# Mutating an antibody Fv against a cyanobacterial DUF4926 protein

The target, a DUF4926 domain-containing protein from Cyanophyceae: MNETIKLLDVVALTEDLPEVNLYRGQVGTIVEILAGGKAFEVEFCDPSGRTYESLGLQPEQFIVLYFAPVSRAYSSFQVNEPR

The starting Fv, heavy and light variable domains: VH: QVQLVESGGGLVQPGGSLRLSCAASGLTVRINYMNWVRQAPGKGLEWVSVIQTDGSTNYADSVKGRFTISRHNSKNTLYLEMNSLRPEDTAVYYCARTYPIVNVGMTVWGQGTTVTVSS VL: DIQLTQSPSSLSASVGDRVTITCQASQDISSNLNWYQQKPGKAPKLLIYDADYLRTGVPSRFSASGSGTDFTFTISSLQPEDIATYYCQHFDYSDSASATFGGGTKVEIK

Predicted structure:
Amino acid sequence: MNETIKLLDVVALTEDLPEVNLYRGQVGTIVEILAGGKAFEVEFCDPSGRTYESLGLQPEQFIVLYFAPVSRAYSSFQVNEPR
Amino acid sequence: QVQLVESGGGLVQPGGSLRLSCAASGLTVRINYMNWVRQAPGKGLEWVSVIQTDGSTNYADSVKGRFTISRHNSKNTLYLEMNSLRPEDTAVYYCARTYPIVNVGMTVWGQGTTVTVSS
Amino acid sequence: DIQLTQSPSSLSASVGDRVTITCQASQDISSNLNWYQQKPGKAPKLLIYDADYLRTGVPSRFSASGSGTDFTFTISSLQPEDIATYYCQHFDYSDSASATFGGGTKVEIK
């Protein structure tokens, strides 16, 4: 399903979930992969590290965040095109 | 950390009543399916009841009409109201969470509370 | 109503042995069957769901297979910490959600 989503990935919500006081852009962590990647347990912690919400989400409800620069290795392999 | 903690168990006479509580932390009861499961001494696990996200409930035939599952959203607490208790209701009672969106079983369990129905 | 029949009800094996437990459903439940471990005095723990998916953090010596009515749970090399009672379970997500457990299999070390 979504092979790029892994344990401990940092994610942000792409929609509001007002029933649990969570909103688009709020940041959480993948703590369990469910049903072969059809769903994920996402944990939301306060600054002290205490869990204030943890729930099952589908891949469409969040986006994986990257802190480090994306590798340039792919761009260096694009040299065999017509010039 | 996600946790479920049951309370309210005790000794009660046949025909009596008892209310069990399951306090949740780190998860929200209203947005999950919440279950009661019991285990009589020396016996296997028996599913008792579920409350779904929309508030719909269901019960095992053995408790239907005598037990009521409910929740209090602002207290983030699940309840089991038990009436007309019988000796065969003697068990450890667990609460457990299942996800509403995928069928992966009961992923979080409490440690249980003991109910003894005896004269 | 769906019935789950586990076999055997108990077994004794040596450390390092392969252990096999079966669960038979009274009707076709596709892959909707889960396996739990319960140690004495403890709550059950979900090990395997949807017939053959190992839950995050569960040791790889645990596995399961099956579909339809016949399901199998295997410990490839029994360890002392695997002494427990194992349960199969079906959760029905229909309009009136419900669950059924098998009778359990007690696993002991010789």

The site comprised the target's strands around Glu32, Leu34, Glu41 and Tyr52 to Leu57, with loops carrying Glu19, Val20, Ala35 and Gly36. CDR-H1 lay against Val20, Glu53 and Ser54, CDR-H3 covered Leu34 and Glu41, and the light chain met Glu32, Ala35 and Gly36.

All structures and binding effects here were computed, and none was measured. Antibody residues are labelled heavy or light and numbered sequentially along each chain; residues without a chain label belong to the target. Each candidate was built on the running best and compared with it.

## Heavy p.Thr28Asn

Heavy Thr28, in CDR-H1, packed against Val20 and hydrogen-bonded to Glu53 through both backbone and side chain. With asparagine introduced, predicted affinity fell. The Val20 contact and side-chain bond survived, but the backbone bond disappeared, suggesting that the longer amide held the loop less well against Glu53.

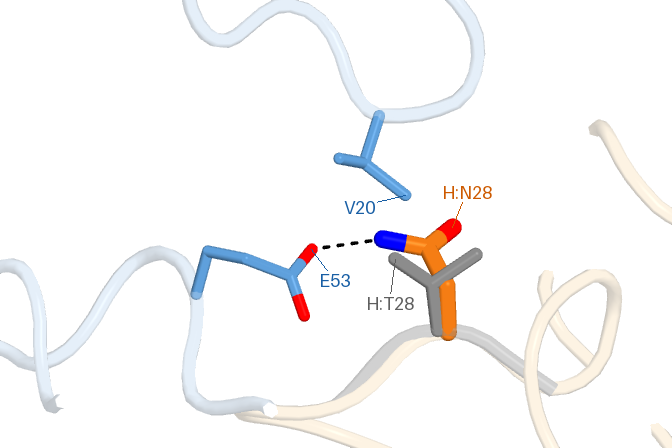
Heavy p.Thr28Asn beside Val20 and Glu53, with the old side chain gray, the new one orange and target residues blue. The close-ups each come from a single predicted structure, whose polar contacts are dashed; some don't hold up in repeat predictions, and the text doesn't count them.

## Heavy p.Thr28Ile and p.Arg97Lys

This candidate replaced the same threonine together with heavy Arg97, the CDR-H3 salt-bridge partner of Glu41. The predicted consequence was greatly weakened binding. The complex could not be modelled reliably. Isoleucine has no hydroxyl for Glu53, and lysine lacks arginine's forked hydrogen-bonding group, so either might have been responsible.

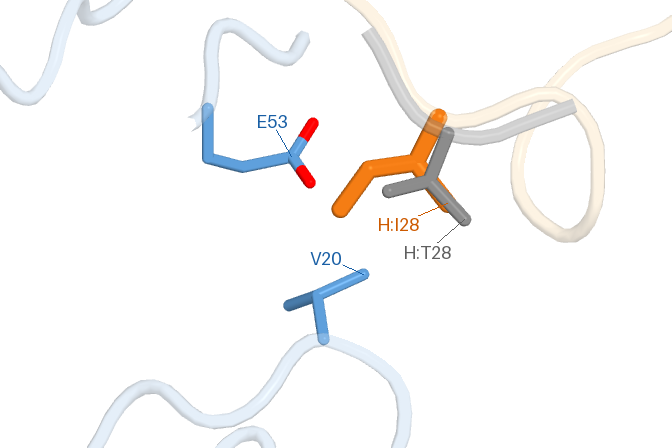
Heavy p.Thr28Ile near Val20 and Glu53, superposed on the earlier design's pose.

## Heavy p.Tyr99Lys and light p.Tyr49Trp

Heavy Tyr99, in CDR-H3, lay against Leu34, Glu41 and Gly56 and hydrogen-bonded to Glu41. Light Tyr49, a framework residue, rested on Ala35 and bonded to its backbone. When it came to this pair, modelled binding got much worse. No trustworthy pose emerged. A charge beside Leu34 or the bulkier indole could have contributed.

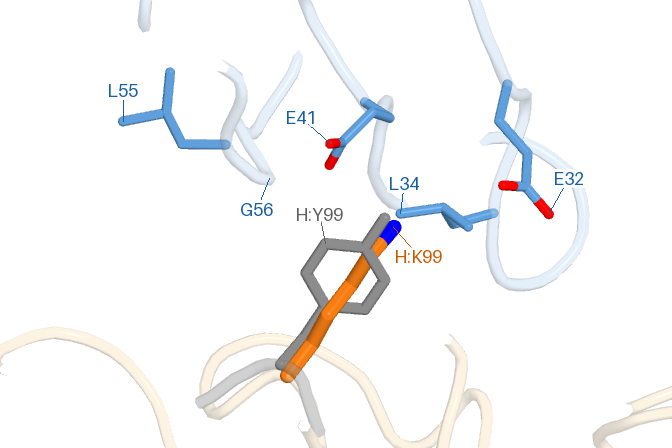
Heavy p.Tyr99Lys, overlaid on the earlier pose, with Glu32, Leu34, Glu41, Leu55 and Gly56.

## Heavy p.Arg30Lys and p.Val104Thr, light p.Tyr49Trp

Heavy Arg30 in CDR-H1 only grazed Glu19, as heavy Val104 in CDR-H3 did Leu34 and Ala35; light Tyr49 held Ala35. This variant's predicted affinity was lower than that of the running best.

Heavy Lys30 packed on Glu19, while heavy Thr104 made no lasting contact. Light Trp49 moved onto Glu32 and Leu34, giving up the Ala35 bond. Despite new light-chain hydrogen bonds to Glu32 and Ile33, packing on Gly36, Ala39 and Leu57 was lost, so the Fv may have seated less well.

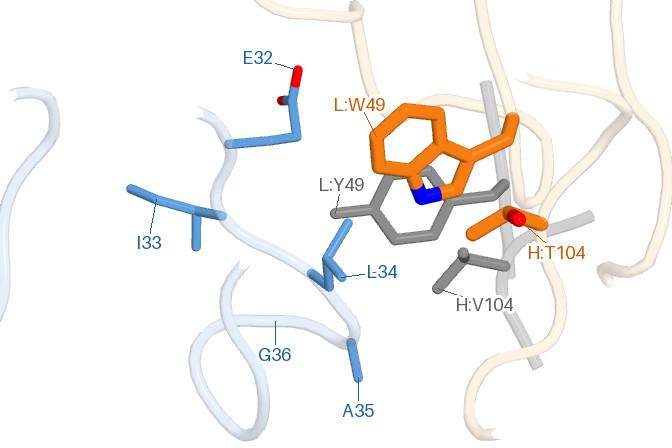
Light p.Tyr49Trp and heavy p.Val104Thr beside Glu32 through Gly36.

## Heavy p.Leu27Ile and light p.Tyr49Gln

Heavy Leu27, in CDR-H1, brushed Glu53 and Ser54, and light Tyr49 sat on Ala35. With both mutations introduced, computed affinity held steady. Heavy Ile27 packed on Ser54, light Gln49 bonded to the Ile33 backbone, and light Thr56 gained hydrogen bonds to Glu32. These apparently offset the lost Ala35 contacts, and the starting design remained the running best.

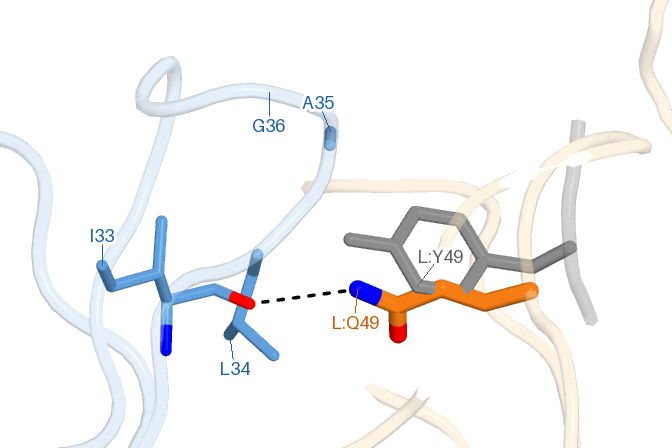
Light p.Tyr49Gln beside Ile33, Leu34, Ala35 and Gly36.

## Heavy p.Ile31Val and p.Tyr99Val

Heavy Ile31, in CDR-H1, touched Glu19, Val20 and Leu55, while heavy Tyr99 spanned Leu34, Glu41 and Gly56. The modelled consequence of the two valines was strengthened binding, and this became the running best.

Heavy Val31 kept only Val20 and heavy Val99 only Leu34, but heavy Ile101 now reached Ala39 and light Tyr49 bonded to the Ile33 backbone. Smaller side chains may have let their neighbours settle closer, though neither mutation could be credited alone.

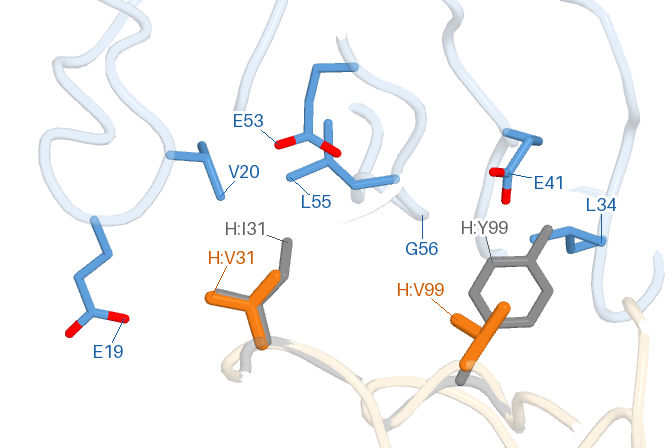
Heavy p.Tyr99Val and p.Ile31Val with Glu19, Val20, Leu34, Glu41, Glu53, Leu55 and Gly56.

## Heavy p.Thr28Met and light p.Tyr49Leu

Heavy Thr28 still held Val20 and Glu53. Light Tyr49 now packed on Leu34 and Ala35 and bonded to the backbone of Ile33, Ala35 and Gly36. For this pair, predicted binding got far worse. The binding mode became uncertain, plausibly because both replacements removed hydroxyls that served polar partners.

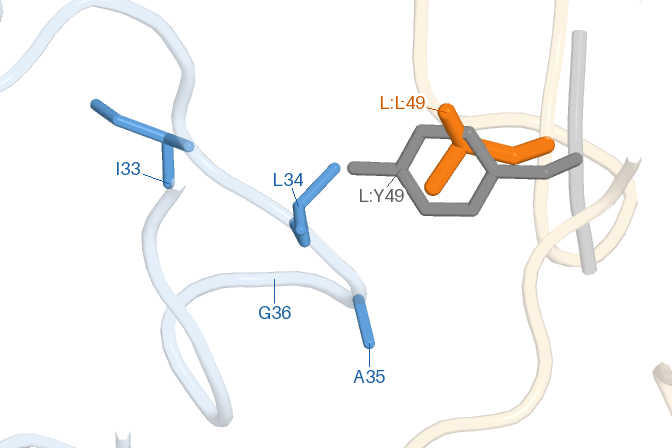
Light p.Tyr49Leu with Ile33 through Gly36.

## Heavy p.Val104Leu

Heavy Val104 by now packed on Leu34 and Ala35. The leucine variant had lower computed affinity than the running best. It touched the same residues, so the contacts did not explain the loss; valine's compact shape may simply have suited the loop better.

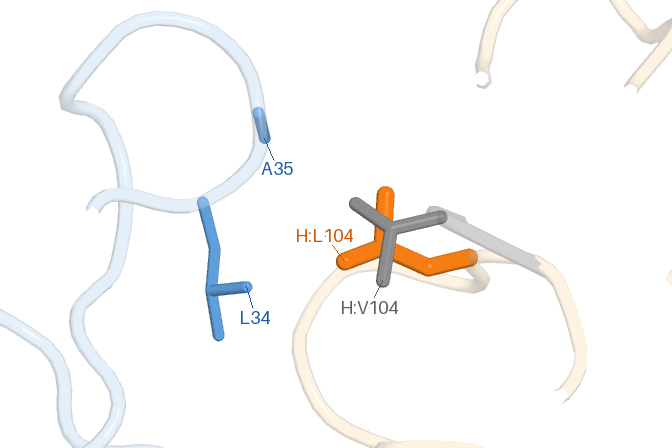
Heavy p.Val104Leu against Leu34 and Ala35.

## Heavy p.Leu27Arg and p.Arg30His, light p.Tyr53Phe

Heavy Leu27 skimmed Glu53 and Ser54, heavy Arg30 now formed a salt bridge with Glu19, and light Tyr53 in CDR-L2 rested on Gly36. With all three replaced, predicted affinity fell sharply. There was no dependable pose to inspect. A charge in place of heavy Leu27 might have disturbed CDR-H1, but the mutations could not be separated.

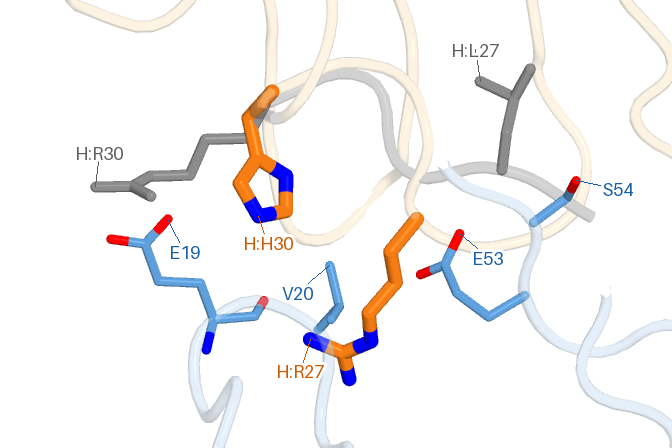
Heavy p.Leu27Arg and p.Arg30His, placed on the earlier pose, near Glu19, Val20, Glu53 and Ser54.

## Heavy p.Val31Ser and light p.Arg55Lys

Heavy Val31 packed on Val20, and light Arg55 in CDR-L2 both packed and paired with Glu32. The expected consequence was weakened binding. Heavy Ser31 hardly reached Glu19 or Val20. Light Lys55 kept the salt bridge without the packing, and light Thr56 traded its Glu32 packing and Ile33 bond for hydrogen bonds to Glu32. Thinner nonpolar contact was a plausible cause.

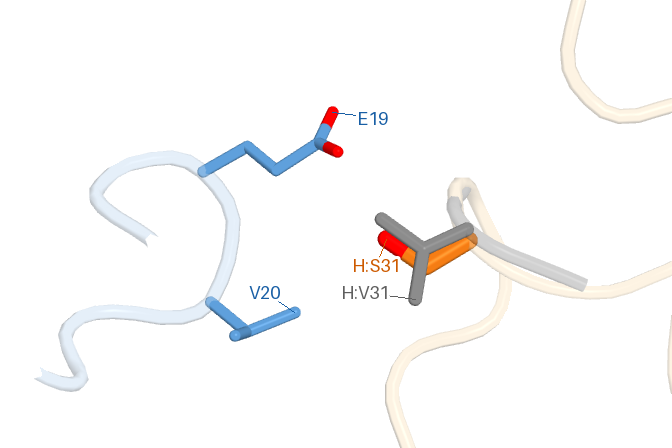
Heavy p.Val31Ser near Glu19 and Val20.

## Heavy p.Thr28Tyr

Here heavy Thr28, set between Val20 and Glu53, was changed alone. When it came to tyrosine, modelled binding got much worse. No convincing complex was obtained. The ring was probably too large, and would have carried its hydroxyl well beyond where threonine's met Glu53.

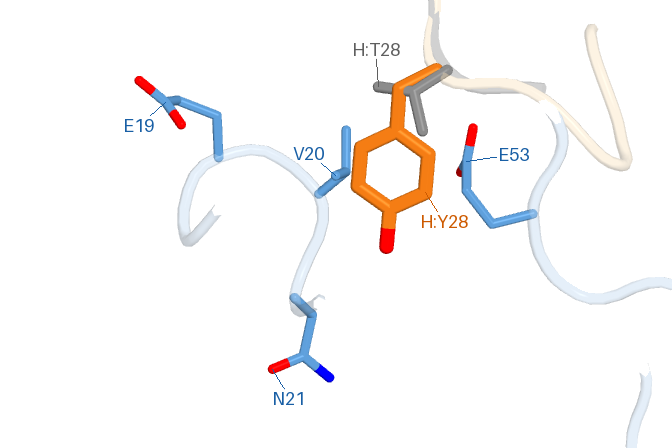
Heavy p.Thr28Tyr, superposed on the earlier pose, with Glu19, Val20, Asn21 and Glu53.

## Heavy p.Gly26Ala

Heavy Gly26, in CDR-H1, made a backbone-to-backbone hydrogen bond with Ser54. The alanine variant's predicted affinity was higher than that of the running best, which it replaced. The bond persisted, and heavy Ala26 also packed on Thr51 and Tyr52. The methyl group seemed to fill spare room without displacing the main chain.

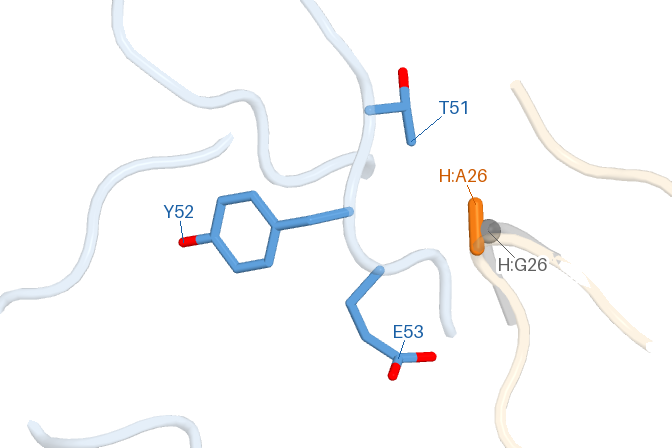
Heavy p.Gly26Ala beside Thr51, Tyr52 and Glu53.

## Heavy p.Thr28Ser and light p.Tyr53Arg

Heavy Thr28 engaged Val20 and Glu53, and light Tyr53 lay on Gly36. With serine and arginine introduced, computed affinity fell. Heavy Ser28 preserved the Glu53 bonds but lost Val20, while light Arg53 stayed on Gly36. Heavy Val31 gained contact with Glu19 as heavy Arg30 lost its salt bridge there. Threonine's missing methyl offered a likely explanation, though it was not isolated.

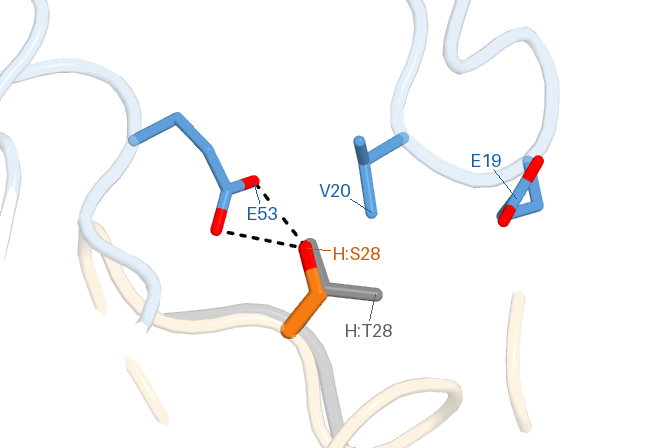
Heavy p.Thr28Ser with Glu19, Val20 and Glu53.

## Heavy p.Val31Lys and light p.Tyr53Ser

Heavy Val31 contacted Val20, and light Tyr53 covered Gly36. The predicted consequence of changing both was weakened binding. Heavy Lys31 retained Val20 and added a salt bridge to Glu19, but light Ser53 no longer held the target. A presumably exposed ion pair may have been poor compensation for the lost packing.

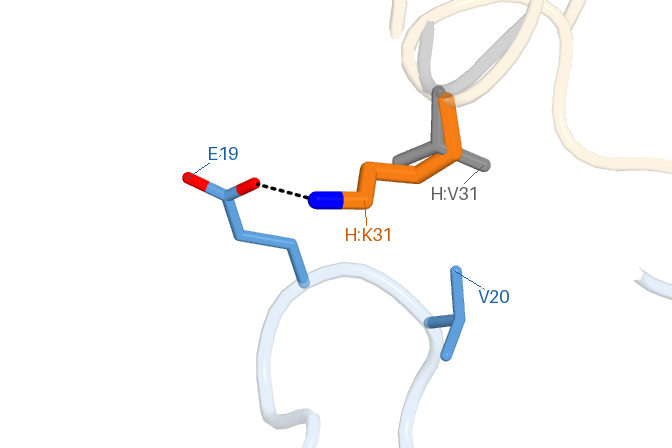
Heavy p.Val31Lys beside Glu19 and Val20.

## Light p.Tyr49Asn

Light Tyr49 packed on Leu34 and Ala35 and bonded to the Ile33 and Ala35 backbone. With asparagine here, modelled binding stayed about where it was, and the running best was unchanged. Light Asn49 only brushed Ala35, but heavy Val102 picked up Lys38 and light Tyr53 picked up Ile33. The neighbours appeared to compensate for the missing ring.

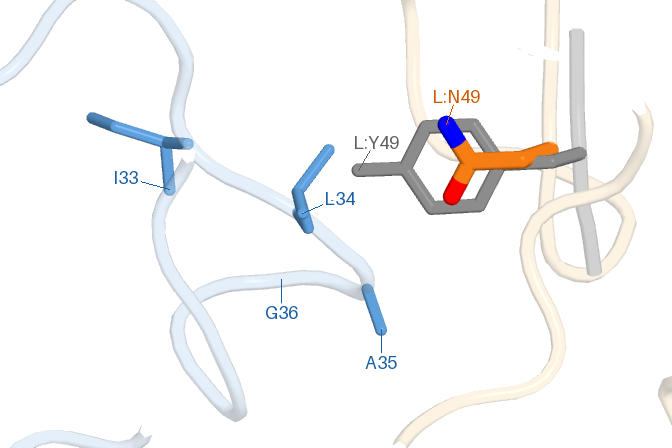
Light p.Tyr49Asn alongside Ile33, Leu34, Ala35 and Gly36.

## Heavy p.Arg30Ser

Heavy Arg30 formed a salt bridge with Glu19. The serine variant's expected affinity was similar to that of the running best, and it was not adopted. Heavy Ser30 made no persistent contact, implying that the bridge had been worth little, as is common where water competes for the charges.

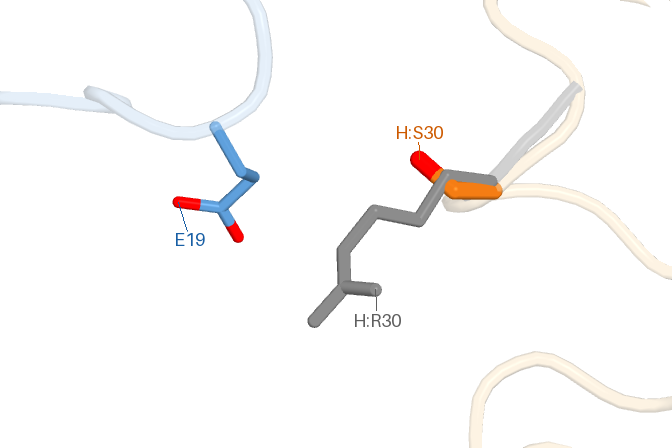
Heavy p.Arg30Ser near Glu19.

## Heavy p.Arg30Ser, light p.Tyr49Asn and p.Arg55Lys

Heavy Arg30 paired with Glu19, light Tyr49 lay along Ile33 to Ala35, and light Arg55 paired with Glu32. With the three mutations introduced, predicted affinity rose, giving a new running best.

Heavy Ser30 stayed clear of the target, light Asn49 bonded to the Ala35 backbone, and light Lys55 kept both packing and salt bridge at Glu32. Light Asp50 gained a salt bridge with Lys38, light Thr56 bonded through its backbone to Glu32, and heavy Val102 exchanged Ala35 for Lys38. The first two mutations had each been neutral alone, so the gain probably arose from light Lys55 or from the combination reseating CDR-L2.

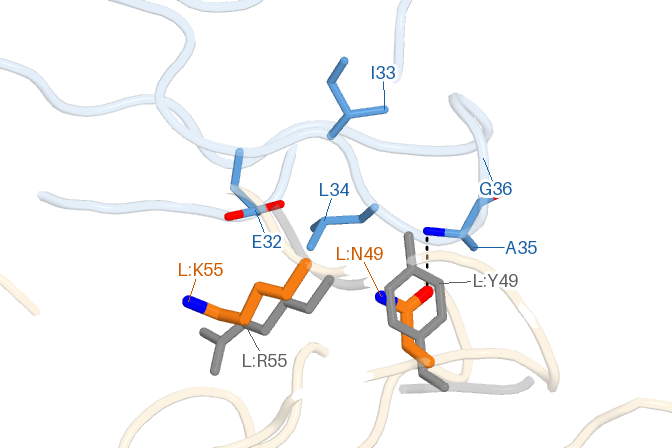
Light p.Tyr49Asn and p.Arg55Lys beside Glu32 through Gly36.

## The resulting design and the target's preferences

That candidate was the best overall, with a confidently modelled interface and far better predicted binding than the start. It carried heavy p.Gly26Ala, p.Arg30Ser, p.Ile31Val and p.Tyr99Val, with light p.Tyr49Asn and p.Arg55Lys.

Its sequence: VH: QVQLVESGGGLVQPGGSLRLSCAASALTVSVNYMNWVRQAPGKGLEWVSVIQTDGSTNYADSVKGRFTISRHNSKNTLYLEMNSLRPEDTAVYYCARTVPIVNVGMTVWGQGTTVTVSS VL: DIQLTQSPSSLSASVGDRVTITCQASQDISSNLNWYQQKPGKAPKLLINDADYLKTGVPSRFSASGSGTDFTFTISSLQPEDIATYYCQHFDYSDSASATFGGGTKVEIK

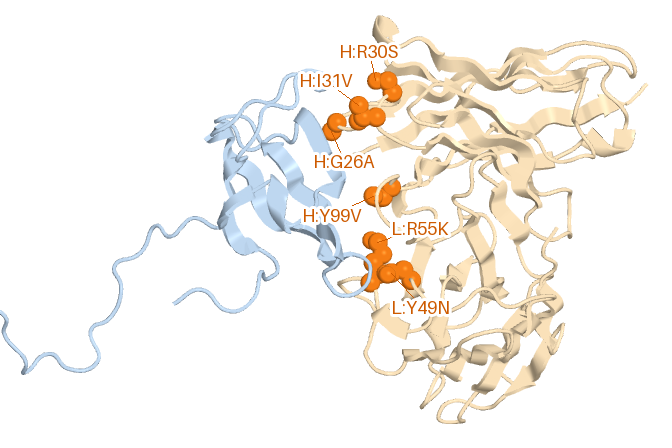
The final complex, with the target pale blue, the Fv pale orange and side chains differing from the start as orange spheres.

In CDR-H1, the predictions favored alanine at heavy 26, combining the Ser54 backbone bond with packing on Thr51 and Tyr52. At heavy 28 they favored threonine, which offered a hydroxyl to Glu53 and a methyl to Val20; every candidate that replaced it fared worse. Valine at heavy 31 suited Val20, while charge pairing with Glu19 seemed dispensable.

In CDR-H3, they favored aliphatic side chains, with valines at heavy 99, 102 and 104 around Leu34 and heavy Ile101 over Ala39, Gly56 and Leu57. Heavy Arg97 remained paired with Glu41, although its importance was never tested alone.

On the light chain, they favored a small polar residue at 49 facing the Ala35 backbone, tyrosine at 53 over Gly36, Asp50 opposite Lys38, and a positive charge at 55 beside Thr56 to hold Glu32.

The predictions argued most directly against bulk at heavy 28 and a longer side chain at heavy 104. With less certainty, since these came in combinations, they also discouraged charge at heavy 27 or 99, serine or lysine at heavy 31, tryptophan or leucine at light 49, and replacing light Tyr53.